The starting design was a 124-residue nanobody (VHH) that sat against a Mor transcription activator domain-containing protein from Alphaproteobacteria, mainly through CDR2 and CDR3. All structures and binding outcomes here were computed, not measured.

Target: MTAHPLDGVPASLIDVAETLGLRVALKLLQEYAGIEVPVPKHPDETHPFIRALGREDGYALCRMLGGNAIYVPNRKKGAKSDVLALQAVGKNREEIARILGISQRHVRRVANQDKPRQGDLFGT

Starting nanobody: EVQLLESGGGEVQPGGSLRLSCAASGFTVLNYMMSWYRQAPGKQREWVSIIWGGTFINYAESVKGRFTISRDNAKNTLYLQMSSLRAEDTAVYYCARLLPDAGSTVDPNNVEYWGQGTLVTVKP

Predicted structure:
């Protein structure tokens, strides 16, 4: 029932997950699957990393990896796996929705394998 | 050769809607930070919105809730859906590809390629 916290984190992101947290690694997987992502040395508040991860984690990512690129493989596990992993580290539905960039209705729907609703696809 | 070709501008009544398109060639839009900027008469070019990766999206405060940036990867095309248009939205709108390692996404000096622009006029 409880997933191991790093299950589904590809090898290229394990250091991110261990250093900055599972939330950061899963957000990168959601946003950048299948591409190599350059990380700026000198980000400011406008950079998508800062907007998406928040000031603390976004700047921390850039301090850790600035001047390098992150390979983000295509996702092998779906949104349900992401929801379960975040629940296993103690995130509630509201936190999971914010982390994954989806609505709380979408989090509930994804966790319920019987009843995805087409109108809730992107949580608005 | 990199090209960005905007279209969809025109005249619209206050409260109306327009959808701008930016057809890109010479690169894959999914792999880059892509933005819309605008320049009103007599003003400096200002950032409007950015998209990168899957769902890394941000908006200038002045358009948040009214504009939606999106991308069609199969058509290699960036969109800006504008709703609830106001007179202050009158401007030439530019599609932009940012330098891959740009730290600031609102600084126009970090734009590597600009489109030619499309005029949006919101009638008084």
């Amino acid at each position: 029932m409880t997933a191991h916290p790093l299950d589904g984190v590809p090898a290229s992101l394990i250091d991110v997950a261990e250093t900055l947290g599972l939330r950061v690694a899963l957000k990168l997987l959601q946003e950048y699957a299948g591409i190599e992502v350059p990380v700026p040395k000198h980000p400011d508040e406008t950079h998508p990393f800062i907007r998406a991860l928040g000031r603390e984690d976004g700047y921390a990512l850039c301090r850790m990896l600035g001047g390098n690129a992150i390979y983000v493989p295509n996702r092998k596990k779906g949104a349900k796996s992401d929801v379960l992993a975040l629940q296993a580290v103690g995130k509630n539905r509201e936190e999971i929705a914010r982390i994954l960039g989806i609505s709380q209705r979408h989090v509930r729907r994804v966790a319920n394998q019987d009843k995805p609703r087409q109108g809730d696809l992107f949580g608005t | 050769e990199v090209q960005l070709l905007e279209s969809g501008g025109g005249e619209v009544q206050p409260g109306g809607s327009l959808r701008l398109s930016c057809a890109a060639s010479g690169f894959t839009v999914l792999n880059y930070m892509m933005s819309w900027y605008r320049q009103a008469p007599g003003k400096q070019r200002e950032w409007v919105s950015i998209i990168w990766g899957g769902t890394f999206i941000n908006y200038a405060e002045s358009v948040k809730g009214r504009f939606t940036i999106s991308r069609d990867n199969a058509k290699n095309t960036l969109y800006l859906q504008m709703s609830s248009l106001r007179a202050e939205d009158t401007a030439v709108y530019y599609c932009a590809r940012l330098l891959p390692d740009a730290g600031s996404t609102v600084d126009p000096n970090n734009v590597e390629y600009w489109g030619q622009g499309t005029l949006v006029t919101v009638k008084p």

Numbering is sequential along each chain, not an antibody scheme. In CDR2, Trp52 lay on a hydrophobic target patch formed by Tyr32, Val37, Pro38, Pro48 and Phe49, while Gly54, Thr55 and Phe56 hydrogen-bonded to target Glu31. In CDR3, Ala102 through Thr105 hydrogen-bonded along the target loop bearing Asp44, Thr46 and His47. Each mutant was made from the best nanobody so far, called the parent.

Flagging Gly103Val: predicted to bind more loosely than the parent. The glycine had made a backbone-to-backbone hydrogen bond with target Asp44, whereas the mutant could not be placed reliably. A β-branched side chain may have crowded the target loop or restricted the shape of CDR3.

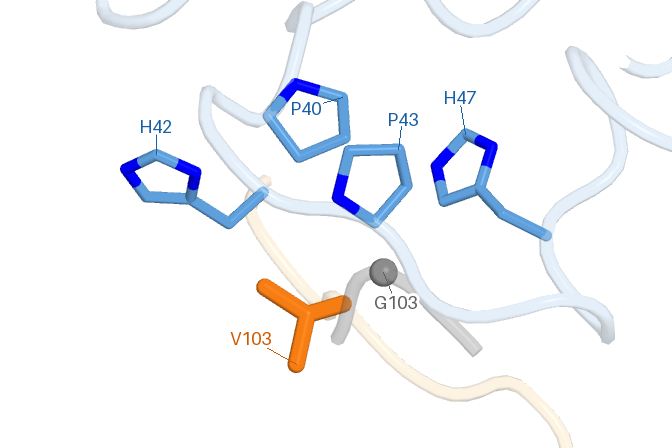
Gly103Val beside target Pro40, His42, Pro43 and His47, with the old residue in gray, the new side chain in orange and target residues in blue. Throughout, dashed lines are the polar contacts of just the one model drawn; the description keeps to bonds found in a majority of the models.

In the model, Asp101Asn left the binder about as sticky toward the target as the parent, which was retained. This CDR3 aspartate had grazed target Pro40, and asparagine only brushed Pro38, Val39 and Pro40. The charge seemed dispensable when size and polarity were preserved.

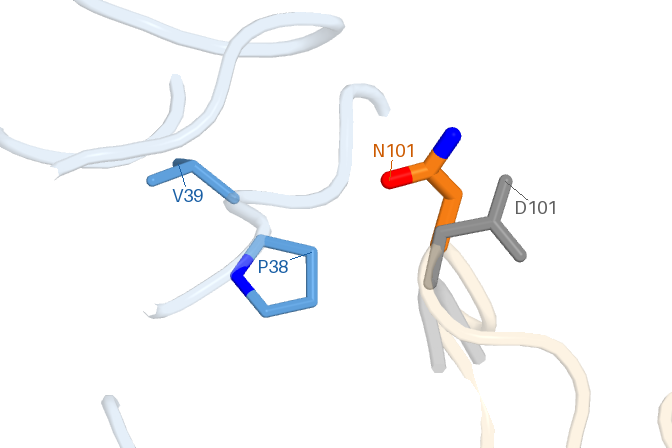
Asp101Asn beside target Pro38 and Val39.

For the binder carrying Trp52Val/Asp101Ile, predicted association was disfavored relative to the parent. No dependable pose emerged. Valine probably could not cover the hydrophobic patch as tryptophan had, and isoleucine may have disturbed CDR3 near target Pro40, but the effects could not be separated.

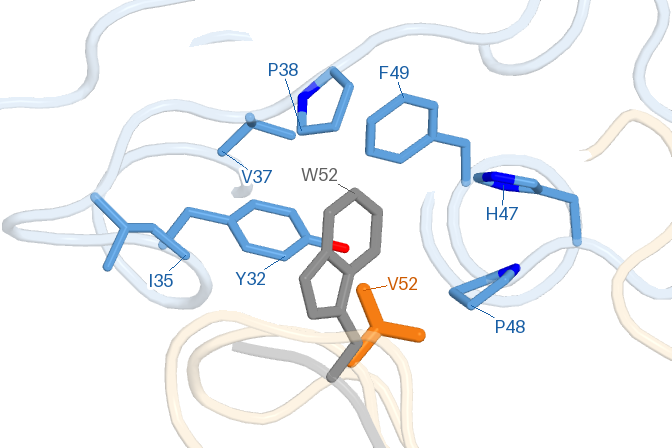
Trp52Val laid onto the parent's pose, among target residues including Tyr32, Val37, Pro38, Pro48 and Phe49.

Gly54Ala was flagged as probably tighter in the prediction, and the mutant became the parent. Alanine kept the backbone-to-backbone bond with target Glu31, added further hydrogen bonding through its backbone and packed against that residue. Nearby, binder Phe56 gave up packing on target Glu31, Tyr32 and Ala52 and gained Arg51. The methyl group may have filled a small gap and steadied the CDR2 turn.

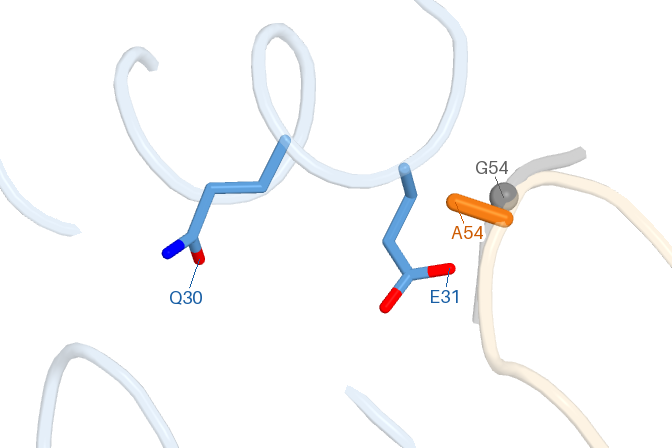
Gly54Ala beside target Gln30 and Glu31.

As modelled, Thr105Tyr rendered the binder much less sticky than the parent. This CDR3 threonine had hydrogen-bonded to the backbone and side chain of target Thr46 and rested against His47 and Pro48. Tyrosine lay against Thr46 and Pro48 without those bonds, suggesting that ring packing was a poor substitute for a closely held hydroxyl.

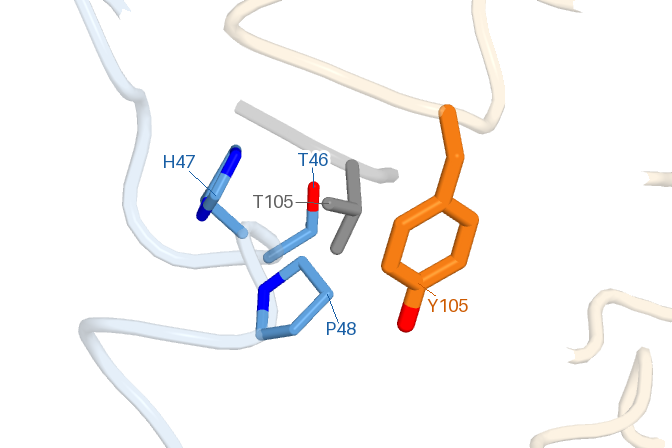
Thr105Tyr beside target Thr46, His47 and Pro48.

With Asn110Asp, computed association was less favorable than for the parent. Neither residue at this CDR3 position touched the target consistently, so the contacts did not explain the cost of adding a negative charge.

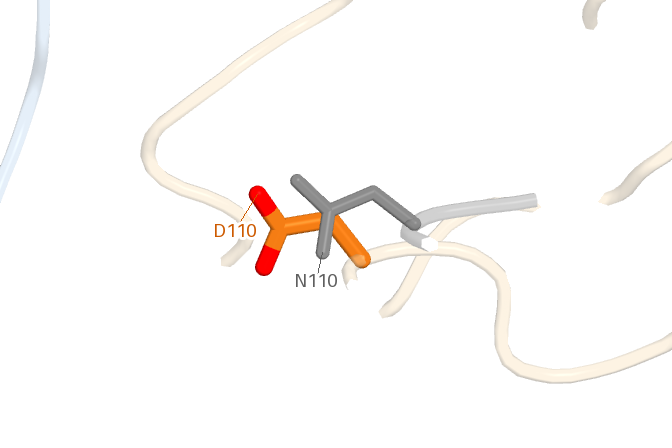
Asn110Asp, with no target residue near enough to be drawn.

Flagging Thr105Ser: expected to be far looser than the parent. Serine retained a hydroxyl but held none of threonine's contacts with target Thr46, His47 or Pro48, and binder Phe56 also came off target Arg51. Threonine's methyl group probably both packed against the loop and oriented the hydroxyl.

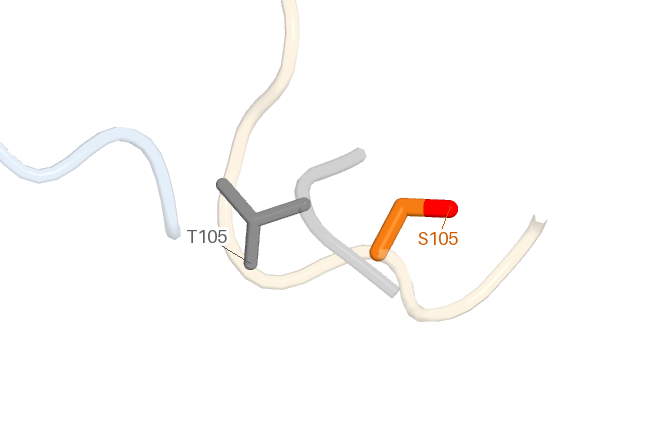
Thr105Ser with the parent laid onto the mutant's pose, and no target residue near enough to be drawn.

In the calculation, Gly103His made the binder less sticky than the parent. The backbone bond to target Asp44 survived, so no lost contact accounted for the result. Taken with the valine mutant, it suggested that this part of CDR3 needed glycine's small size or backbone freedom.

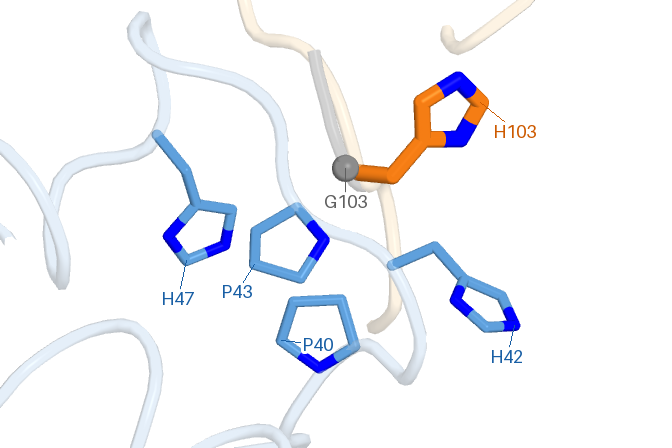
Gly103His beside target Pro40, His42, Pro43 and His47.

For the binder carrying Trp52Tyr, predicted association was favored over the parent, and the mutation was carried forward with Gly54Ala. Tyrosine still packed against target Tyr32 and Pro48 but no longer against Val37 or Phe49. The contacts alone did not explain the gain, though the smaller aromatic ring may have seated more comfortably on the patch.

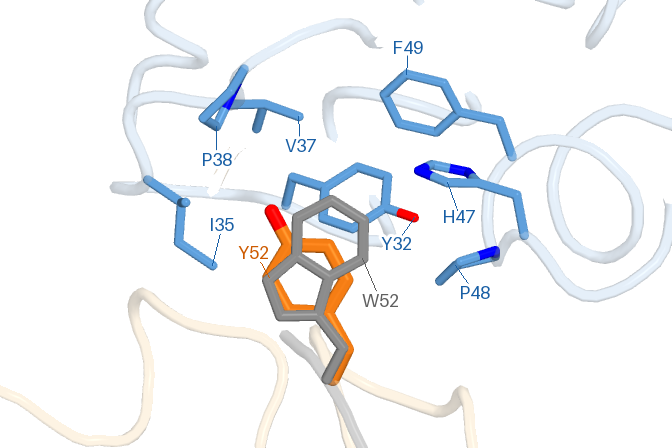
Trp52Tyr among target residues including Tyr32, Val37, Pro48 and Phe49.

Leu30Glu/Ile57Thr was flagged as probably tighter in the model, and both mutations passed into the parent. In CDR1, leucine had packed against target Ile35, which glutamate only skimmed. In CDR2, the Ile57 backbone had hydrogen-bonded to target Arg51, whereas threonine made no lasting contact. These losses did not account for the gain. Polar residues may have suited the interface rim, but neither mutation could be credited alone.

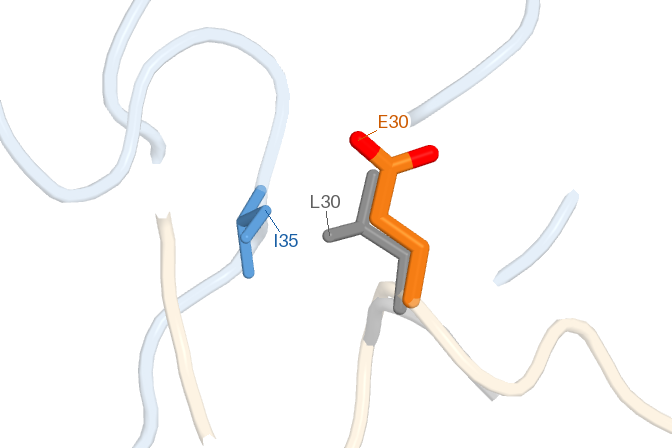
Leu30Glu beside target Ile35.

As computed, Ala102Ser/Gly103Met rendered the binder far less sticky than the parent. The backbones of Ala102 and Gly103 had bonded to target His47 and Asp44, respectively, and the mutant had no well-defined placement. Bulk at 103 was a plausible cause given the earlier mutants there, although the serine could have contributed.

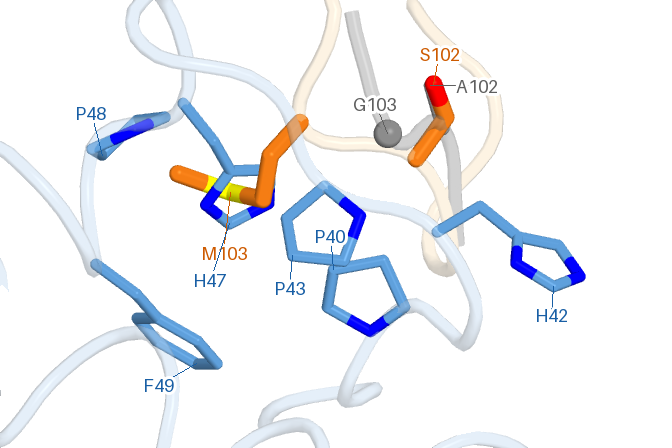
Ala102Ser/Gly103Met laid onto the parent's pose, near target Pro40, His42, Pro43, His47, Pro48 and Phe49.

With Thr105Tyr, now made in the updated parent, predicted association was disfavored. Tyrosine bonded to the backbone of target Thr46 and packed against Thr46 and Pro48, but threonine's other hydrogen bonds disappeared, as did the packing of binder Val106 on Thr46. The ring seemed too long to reproduce threonine's close fit.

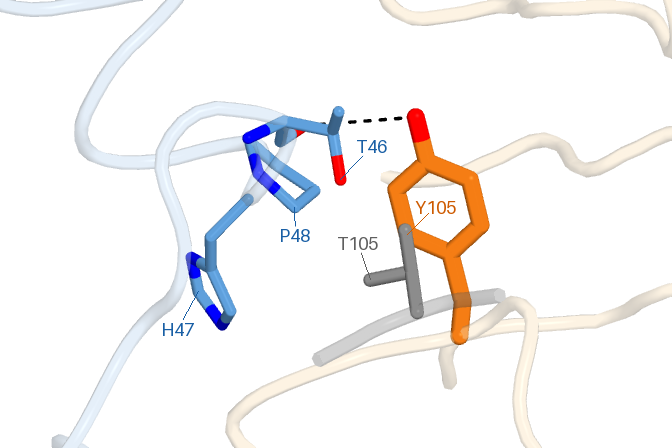
Thr105Tyr with target Thr46, His47 and Pro48.

Flagging Ser104Thr: predicted to be much looser than the parent. Threonine kept this CDR3 position's hydrogen bond to target Asp44 and even added packing there, so the contacts gave no clear reason for so large a loss. The β-branch may have strained the loop.

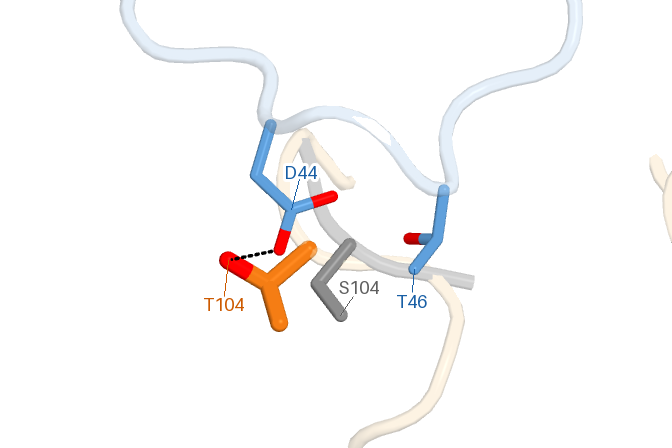
Ser104Thr beside target Asp44 and Thr46.

In the model, Phe56Asp/Ser104Arg left the binder much less sticky than the parent, with no trustworthy pose. Phe56 had packed against target Pro48 and Arg51 and bonded to Glu31 through its backbone, while Ser104 had bonded to Asp44. Aspartate removed the ring and may have repelled Glu31, and arginine may have been too long for serine's place despite its complementary charge. Either could have been responsible.

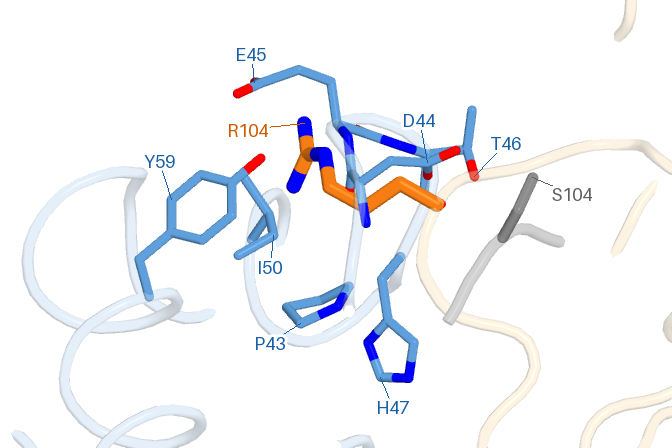
Ser104Arg laid onto the parent's pose, near target residues including Pro43, Asp44, Glu45, Thr46 and His47.

For the binder carrying Tyr52Trp/Asn58Gly, computed association was weaker than for the parent. Tryptophan reached target Val37, His47 and Phe49 as well as Tyr32 and Pro48, while glycine lost asparagine's glancing contact with Arg51. This agreed with the earlier preference for tyrosine, though glycine might also have made CDR2 too flexible.

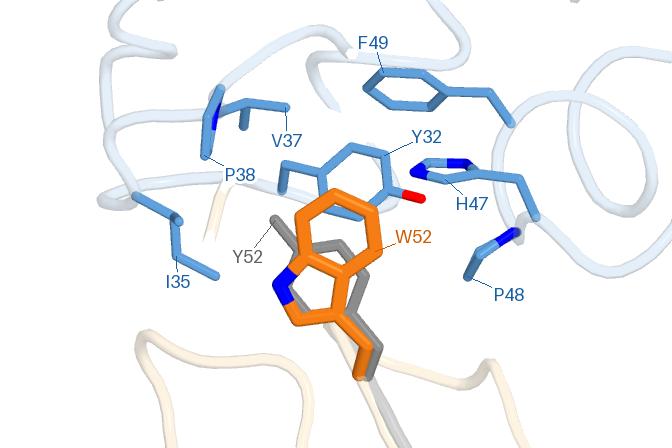
Tyr52Trp among target residues including Tyr32, Val37, His47, Pro48 and Phe49.

Asp101Val was flagged as far looser than the parent in the prediction. Aspartate had only brushed target Pro38 and Pro40, yet the mutant could not be positioned with confidence. Since asparagine had been tolerated and the mutant containing isoleucine had lost ground, a small polar residue here may have supported the shape of CDR3.

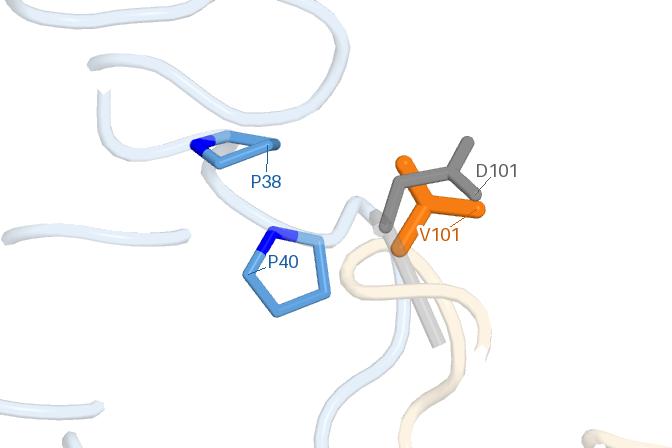
Asp101Val laid onto the parent's pose, beside target Pro38 and Pro40.

The best design overall carried Leu30Glu/Trp52Tyr/Gly54Ala/Ile57Thr. It was predicted to bind far better than the start, and its interface was modelled with confidence.

Final nanobody: EVQLLESGGGEVQPGGSLRLSCAASGFTVENYMMSWYRQAPGKQREWVSIIYGATFTNYAESVKGRFTISRDNAKNTLYLQMSSLRAEDTAVYYCARLLPDAGSTVDPNNVEYWGQGTLVTVKP

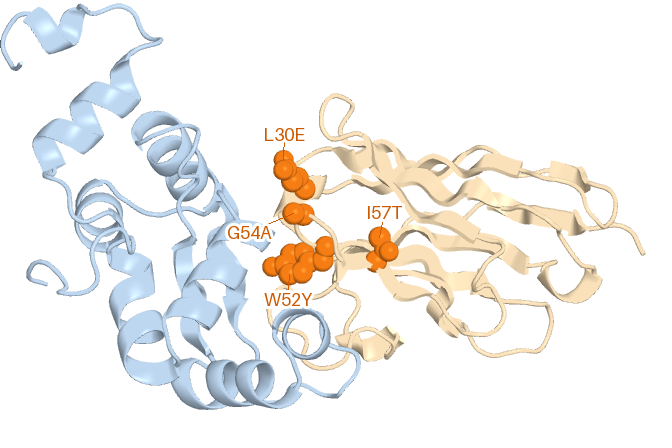
The whole final complex, with the target in pale blue, the binder in pale orange and side chains that differ from the start as orange spheres.

In CDR2, the predictions favored an aromatic at 52, tyrosine over tryptophan, against target Tyr32 and Pro48. They preferred alanine to glycine at 54, where it joined Thr55 and Phe56 in hydrogen-bonding to target Glu31. Further nonpolar packing came from binder Met33 and Phe56 on target Pro48, binder Pro100 on Pro38, and binder Val106 on Thr46. Polar Glu30 and Thr57 were favored as a pair at the binder's rim.

Along the target loop from Asp44 to His47, the predictions favored small, closely fitting CDR3 residues: Ala102 and Gly103 bonding through their backbones, serine at 104 for Asp44, and threonine at 105 for Thr46. They disfavored hydrophobic β-branched residues at 101, bulk at 103, larger side chains at 104, serine or tyrosine at 105, and aspartate at 110. Against this target, precise fit appeared to matter more for predicted binding than broader contact.